The target is the HTH-type transcriptional repressor YtrA from Bacillota.

Target sequence: MQLKDQIKCAIATGRLRPGEQLPTVRQLAVELRINPNTVSRVYSELEREGLLATRQGKGSFVQEKNVVSPALPVLEKLIDDLLVRALELGFSIDQVMDILQKKVKEAEPIGPEKGKRE

Starting nanobody, numbered sequentially: QVKLEESGGGLVQAGGSLRLSCAASGRTSGLSGMGWFRQTPGKERELVAAISRSGIFTHYADSVKGRFTISRDNAKSTVYLQMNSLKPEDTAVYYCAANDSETRRIYWGPGTQVTVSS

A model of the two together, with the target as the first chain:
């Protein structure tokens, strides 16, 4: 879908910023000479995907923040527990990081360091 | 109160390129969507491409998608149509159009002839 992809790309590249108001369905349909039902459907789909939020009577806005995975607190707790246990065993944080990097390389080839980009 | 003037039309060989420009003058602060239409004798005027006020969103007729690119420079109140891989079927008078968001009127330019020879 041409319009849906354009909005997604604009959000990803920062041309549309979090909290920014999109044109109304009617405005955009007139400006682009497309069916307002097409614009409405695209806005609704993006809202369901968490990229837009509708404010009744005010229109559609770029979602202020990405939805954080509900599993992130679980992962953070596991990492906290790992660090506590490692320190109790006498390892430094640097040693833990070295061991983690080694195990990541052994478990799966996550692309090698490319030099300068990270 | 708003005047649109096209330029850049002419005769070109099939497979060639042209760039159309449309400069808006007068009280341009209310202009929003802009676009290009074309008309051949005996047929209705058809949409070629449209671009939103911000320049972020575009819409193209299926017959020109991938070959034509619409863009705008709001500082110069100008819209452009880059036409690549031209075909004899693209031969038409090309009209610039602009929406006025306050009056809800559409302004038209006088048109520029594009002729693509085989």
């Amino acid at each position: 879908m041409q319009l849906k992809d354009q909005i997604k790309c604009a959000i990803a590249t920062g041309r549309l910023r979090p909290g920014e108001q999109l044109p109304t369905v009617r405005q955009l349909a007139v400006e682009l000479r497309i069916n307002p039902n097409t614009v409405s459907r695209v806005y609704s789909e993006l809202e369901r995907e968490g990229l837009l939020a509708t404010r009744q009577g005010k229109g559609s806005f770029v979602q202020e923040k990405n939805v954080v995975s509900p599993a992130l607190p679980v992962l953070e707790k596991l990492i906290d527990d790992l660090l506590v246990r490692a320190l109790e065993l006498g390892f430094s944080i640097d040693q833990v990081m070295d061991i983690l990097q080694k195990k990541v390389k052994e478990a799966e080839p996550i692309g090698p360091e490319k030099g300068k980009r990270e | 109160q708003v005047k649109l003037e096209e330029s850049g039309g002419g005769l070109v060989q099939a497979g060639g390129s042209l760039r159309l420009s449309c400069a808006a003058s007068g009280r341009t602060s209310g202009l929003s969507g802009m676009g290009w239409f074309r008309q051949t004798p005996g047929k209705e005027r058809e949409l070629v491409a449209a671009i939103s006020r911000s320049g972020i969103f575009t819409h193209y007729a299926d017959s020109v998608k991938g070959r034509f690119t619409i863009s705008r420079d709001n500082a110069k109140s100008t819209v452009y149509l880059q036409m690549n891989s031209l075909k004899p079927e693209d031969t038409a008078v090309y009209y610039c159009a602009a929406n006025d968001s306050e009056t809800r009127r559409i302004y038209w330019g006088p048109g520029t002839q594009v002729t693509v020879s085989s």

All structures and binding effects here are computed predictions, with no experimental measurement involved.

The first variant is I51T+R53L+I106L. The binder's Arg53, in CDR2, makes a backbone hydrogen bond with YtrA's Glu31, while Ile51 grazes target Glu31 and Leu32, and Ile106 grazes target Arg33. Predicted binding is far weaker than for the starting design. No reliable pose emerges, so the cause is unclear.

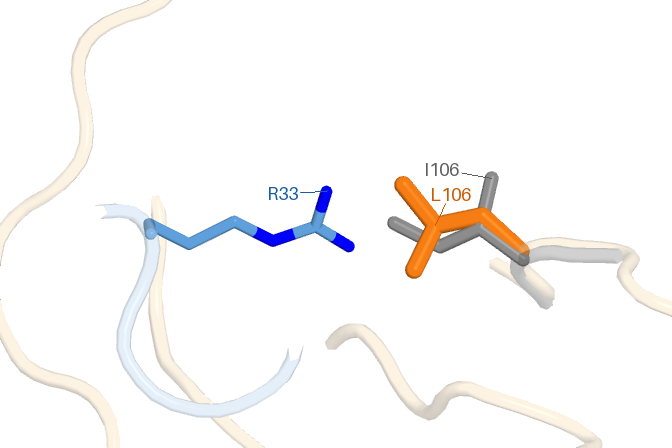
I106L near target Arg33, overlaid on the earlier pose, with old side chains gray, new ones orange and target residues blue. Dashes in these pictures mark polar contacts in a single prediction; the text goes by what most predictions agree on, which may be fewer bonds.

In S32A+R53M+I56E, the outgoing Ser32 and Arg53 contact target Glu31, and Ile56 lies against target Arg15 and Leu16. The variant ranks much worse and cannot be placed confidently. Putting a charge beside Leu16 is one possible cost.

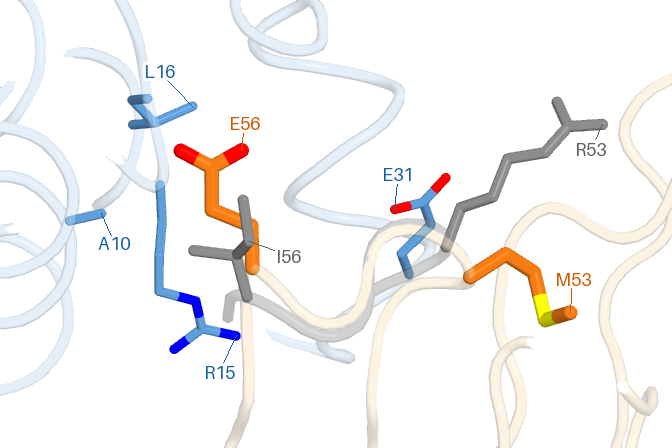
I56E and R53M on the earlier pose, with target Arg15, Leu16 and Glu31.

G33F+S52Y+G55L enlarges three lightly engaged residues: Gly33 by target Glu31, Ser52 by target Leu28, Glu31 and Leu32, and Gly55 by target Arg15. Predicted affinity falls sharply. The pose is uncertain, perhaps because these sites lack room for so much bulk.

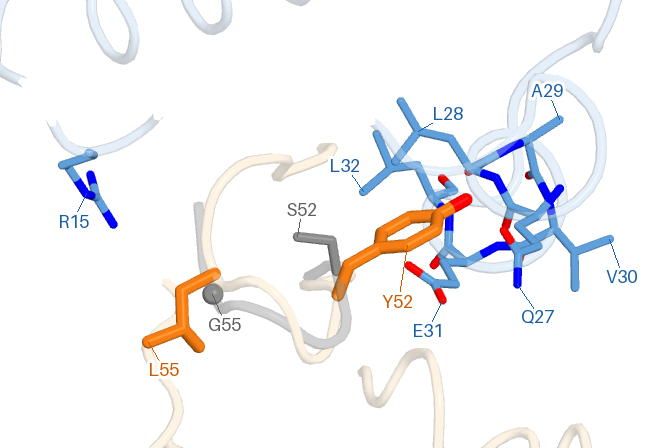
G55L and S52Y on the earlier pose, with target Arg15, Leu28, Glu31 and Leu32.

I56D+F57L changes Ile56, on target Arg15 and Leu16, and Phe57, which covers a largely nonpolar target patch of Leu3, Gln6, Ile7, Leu16, Pro23, Leu28 and Leu32. This is a far poorer predicted binder, with no dependable pose. An acid at 56 again accompanies a loss, though either edit could be responsible.

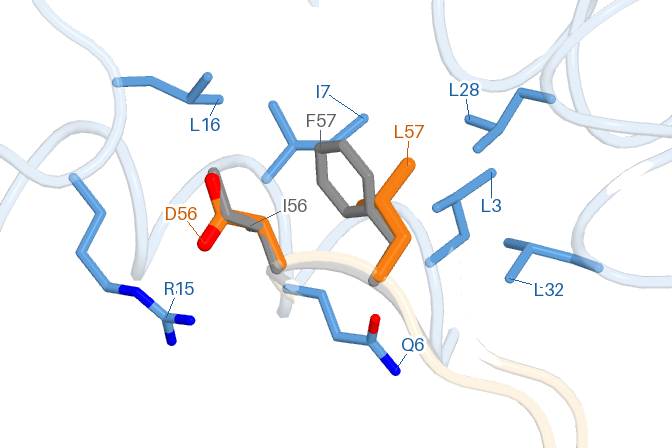
F57L and I56D on the earlier pose, with target Leu3, Ile7, Arg15 and Leu16.

Next comes G33R+A50V+S52G. Ala50 rests on target Leu32, and Gly33 and Ser52 brush target Glu31. The modelled interaction gets much weaker, leaving no trustworthy pose. Arginine could complement Glu31 in charge but may not fit in place of glycine.

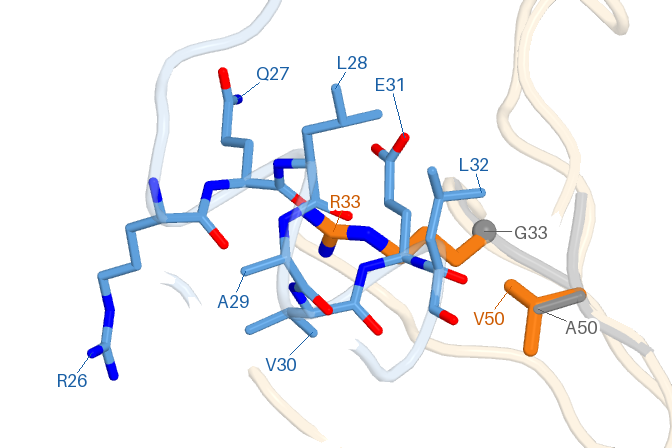
G33R and A50V on the earlier pose, with target Glu31 and Leu32.

G33Y+A50V+I51E also alters Gly33 by target Glu31 and Ala50 on target Leu32, along with Ile51, which skims both. It ranks far worse, and its placement is unresolved. Crowding is plausible, as is disturbed folding, since this isoleucine usually faces a nanobody's core.

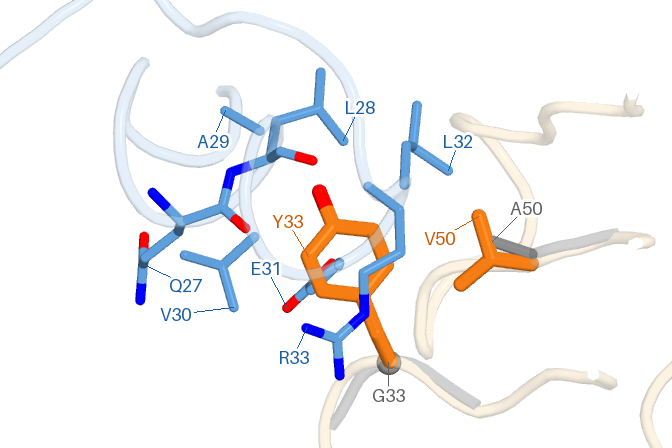
G33Y and A50V on the earlier pose, with target Glu31, Leu32 and Arg33.

F57L+N99D edits Phe57 on the nonpolar patch and CDR3's Asn99, which hydrogen-bonds to target Arg33 and the backbone of target Val30. Predicted binding is stronger, and this becomes the current lead. Leu57 gives up Leu16 and Pro23 but keeps the rest of the patch, while Asp99 forms a salt bridge with Arg33. The charge pair may drive the gain, although neither edit is tested alone. Leu57 is evidently acceptable, which casts suspicion on Asp56 in the earlier pairing.

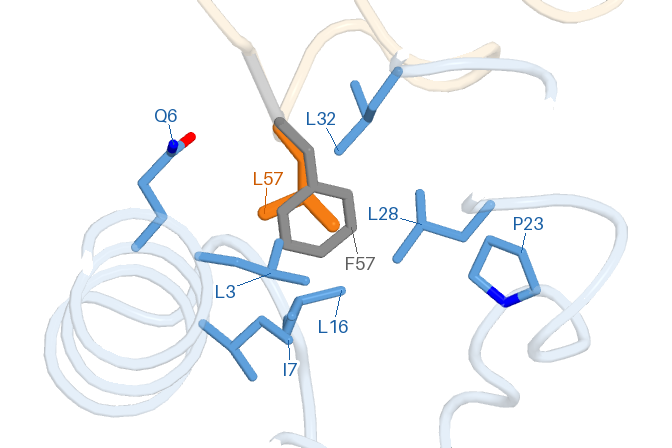
F57L with target Leu3, Gln6, Ile7, Leu16, Pro23, Leu28 and Leu32.

On this lead, S32G+S52D+I106E replaces Ser32, against target Glu31, and two glancing contacts, Ser52 by target Leu28, Glu31 and Leu32 and Ile106 by target Arg33. Predicted affinity falls steeply. No pose is convincing, but repulsion between Asp52 and Glu31 could contribute.

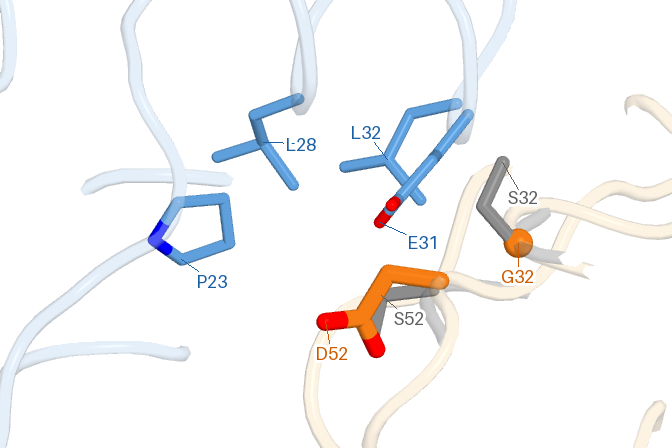
S52D and S32G on the earlier pose, with target Leu28, Glu31 and Leu32.

L31I+S52D pairs the same edit at Ser52 with one at CDR1's Leu31, which has no lasting target contact. The variant is a much poorer predicted binder, again without a settled pose. The shared Asp52 is the likely culprit, perhaps because its short side chain holds a charge against the target's leucines.

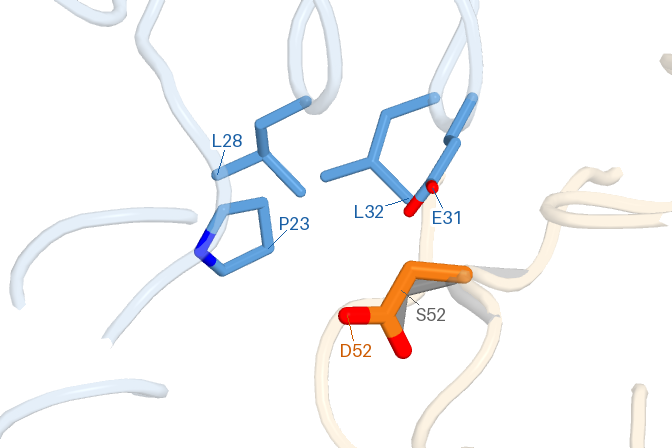
S52D on the earlier pose, with target Pro23, Leu28, Glu31 and Leu32.

In L31I+S101K+I106E, neither Leu31 nor Ser101 steadily meets the target, and Ile106 only grazes its Arg33. The variant ranks better and takes over as the current lead. Glu106 makes a salt bridge with Arg33, Lys101 brushes target Gln27, and Ile31 remains uninvolved. The salt bridge is the clearest candidate for the gain, though it is not isolated. Tolerance of Ile31 strengthens the case against Asp52.

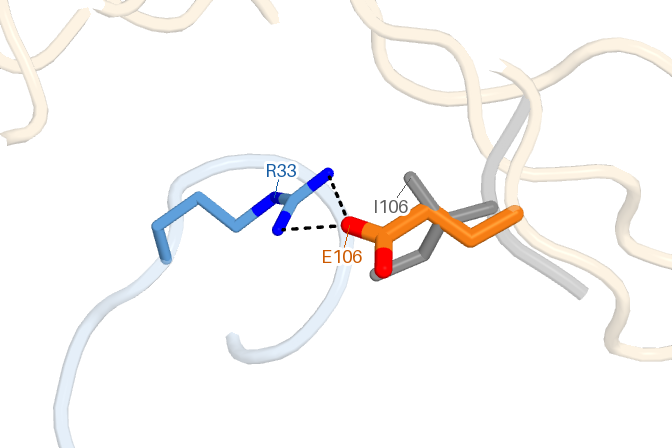
I106E with target Arg33, the old binder overlaid on the new pose.

S32G+S52E+A97G changes Ser32 on target Glu31, Ser52 near target Leu28, Glu31 and Leu32, and Ala97, in slight contact with target Arg33. The modelled interaction gets stronger, so all three edits enter the current lead. Glu52 packs against Leu28 and Leu32 despite lying near the like-charged Glu31, while both glycines make little or no contact. The binder's Arg53 now lies against target Gln27 and Glu31 and forms a salt bridge with the latter. Meanwhile, Leu57 loses Leu32 and Asp99 loses its bridge to Arg33. Glutamate's extra methylene may allow packing that aspartate cannot manage, and the glycines may let the loops adjust.

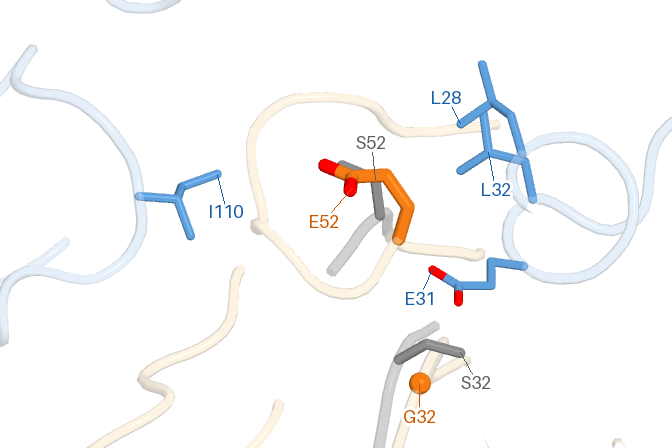
S52E and S32G with target Leu28, Glu31 and Leu32.

S54N+D99N alters Ser54, which has no steady target contact, and Asp99, now close to the negative charge of target Glu31. Predicted binding is much weaker. The pose shifts, and Asn99 only skims target Val30, Glu31 and Arg33 without regaining its original hydrogen bonds. Asn54 makes no steady contact, Arg53 leaves target Gln27, and the binder's Arg104 settles against target Arg26. Removing an apparent repulsion has not helped here, and the contacts do not reveal which edit is responsible.

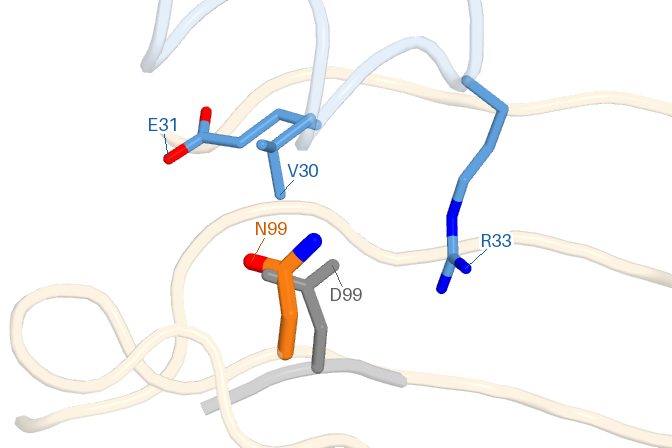
D99N with target Val30, Glu31 and Arg33.

I56L+H59W replaces Ile56, on target Arg15 and Leu16, and His59, on target Ile34. Predicted affinity is essentially unchanged, and the current lead stays. Leu56 keeps its partners and adds target Ala10, while Trp59 adds target Gln2 and Leu3. Both sites seem to accept these hydrophobic replacements, but the wider contact brings no evident benefit.

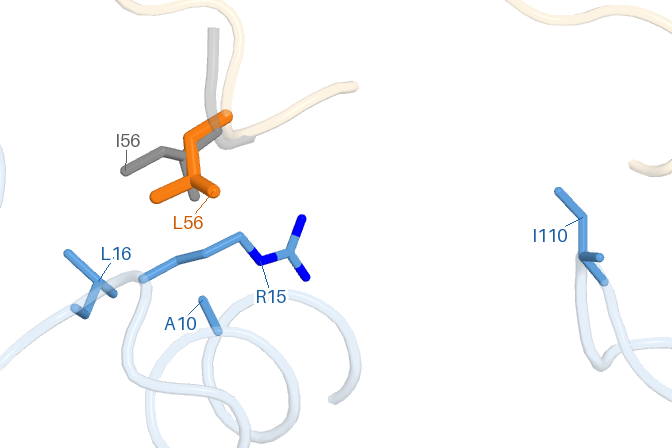
I56L with target Ala10, Arg15 and Leu16.

In G33A+I51T+L57I, Gly33 and Ile51 lightly touch target Glu31, and Leu57 sits on target Leu3, Gln6, Ile7 and Leu28. The variant ranks far worse. In a shifted pose, Ala33 and Glu52 press on Glu31, Thr51 remains marginal, and Ile57 gains target Leu32 but loses Leu3 and Gln6. Framework Leu47 also leaves target Arg33. An added methyl at 33 or altered branching at 57 may be enough to displace the binder.

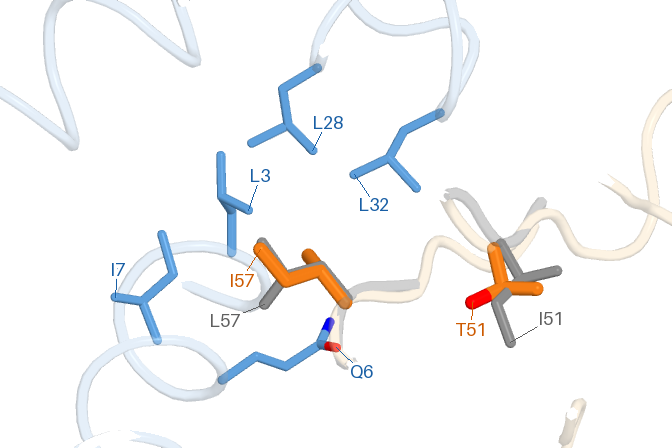
L57I and I51T with target Leu3, Gln6, Ile7, Leu28 and Leu32.

G32P+I56S+L57M changes Gly32 beside target Glu31, Ile56 on target Arg15 and Leu16, and Leu57 on the nonpolar patch. Predicted affinity falls heavily, and no pose is well supported. Proline may constrain CDR1, and serine offers Leu16 little nonpolar surface.

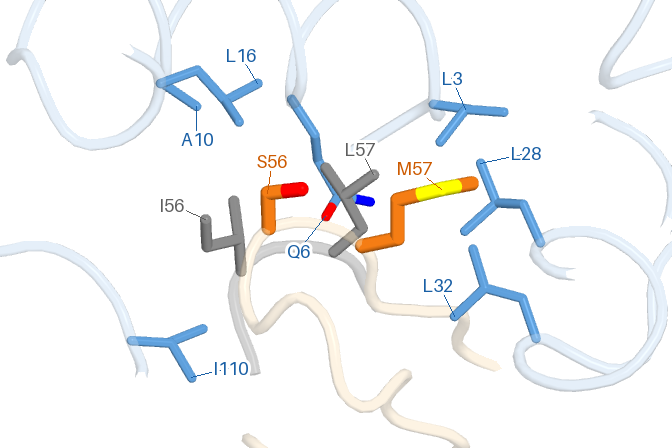
L57M and I56S on the earlier pose, with target Leu3, Leu16 and Leu28.

G32H+G33H+R53Y replaces two glycines bordering target Glu31, plus Arg53, its salt-bridge partner. The modelled interaction gets far weaker, with no credible placement. Tyrosine cannot supply the charge pair, and two histidines probably crowd CDR1.

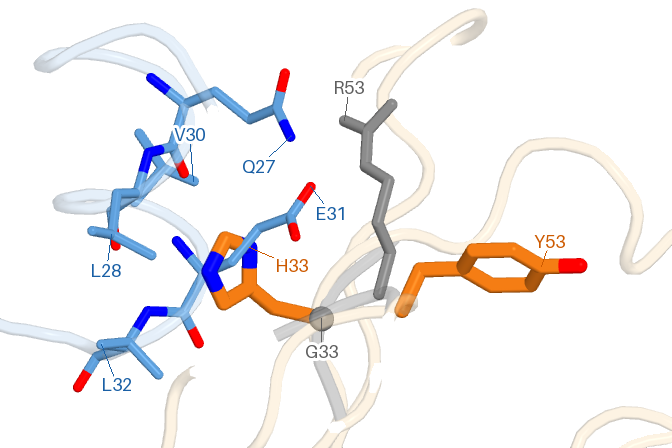
R53Y and G33H on the earlier pose, with target Gln27, Glu31 and Leu32.

G33N+A50Y+S54W enlarges Gly33 by target Glu31, Ala50 on target Leu32, and Ser54, which lacks a steady partner. It is a far poorer predicted binder. The pose is undetermined, though excess bulk near Glu31 and Leu32 is a reasonable guess.

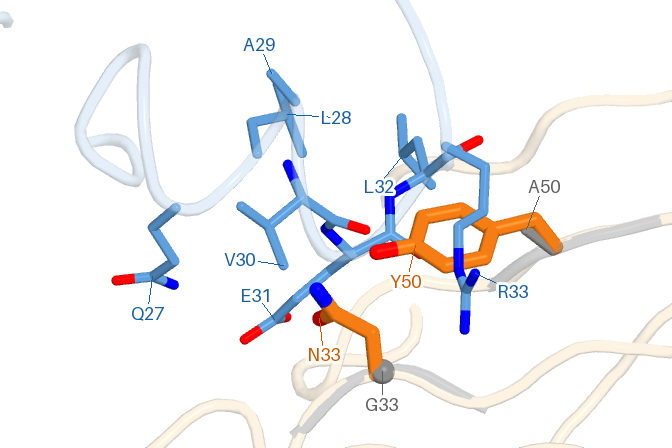
A50Y and G33N on the earlier pose, with target Glu31, Leu32 and Arg33.

The best design overall carries L31I+S32G+S52E+F57L+A97G+N99D+S101K+I106E. It ranks far better than the start, and its interface is predicted with confidence.

Final sequence: QVKLEESGGGLVQAGGSLRLSCAASGRTSGIGGMGWFRQTPGKERELVAAIERSGILTHYADSVKGRFTISRDNAKSTVYLQMNSLKPEDTAVYYCGADDKETRREYWGPGTQVTVSS

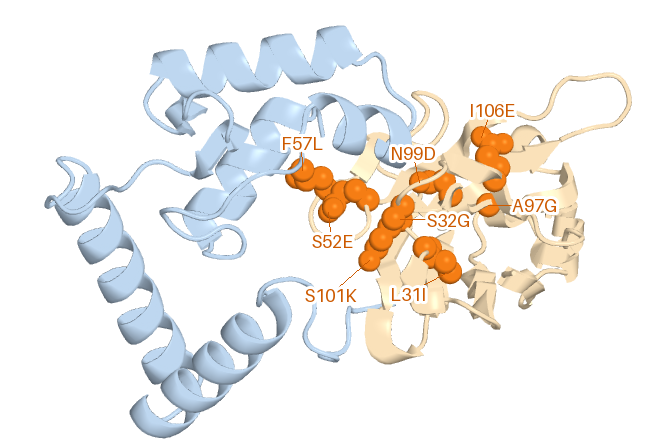
The final complex, target pale blue and binder pale orange, with side chains that differ from the start as orange spheres.

Against YtrA, the predictions favor a CDR2 that covers the nonpolar surface: Leu57 on target Leu3, Gln6, Ile7 and Leu28, isoleucine or leucine at 56 on target Arg15 and Leu16, and Ala50 and Glu52 against target Leu32. The binder's Thr58 hydrogen-bonds to target Gln6, and His59 rests on target Ile34. The favored charge pairs join binder Arg53 to target Glu31 and binder Glu106 to target Arg33, which framework Phe37 and Leu47 also contact. Asp99 is best retained despite its like-charged neighbor.

The predictions disfavor variants that enlarge Gly33 or Ala50, replace Ile51 or Arg53, put aspartate at 52, or make 56 polar. Because edits always come in combination, these are patterns and not proven single-residue effects.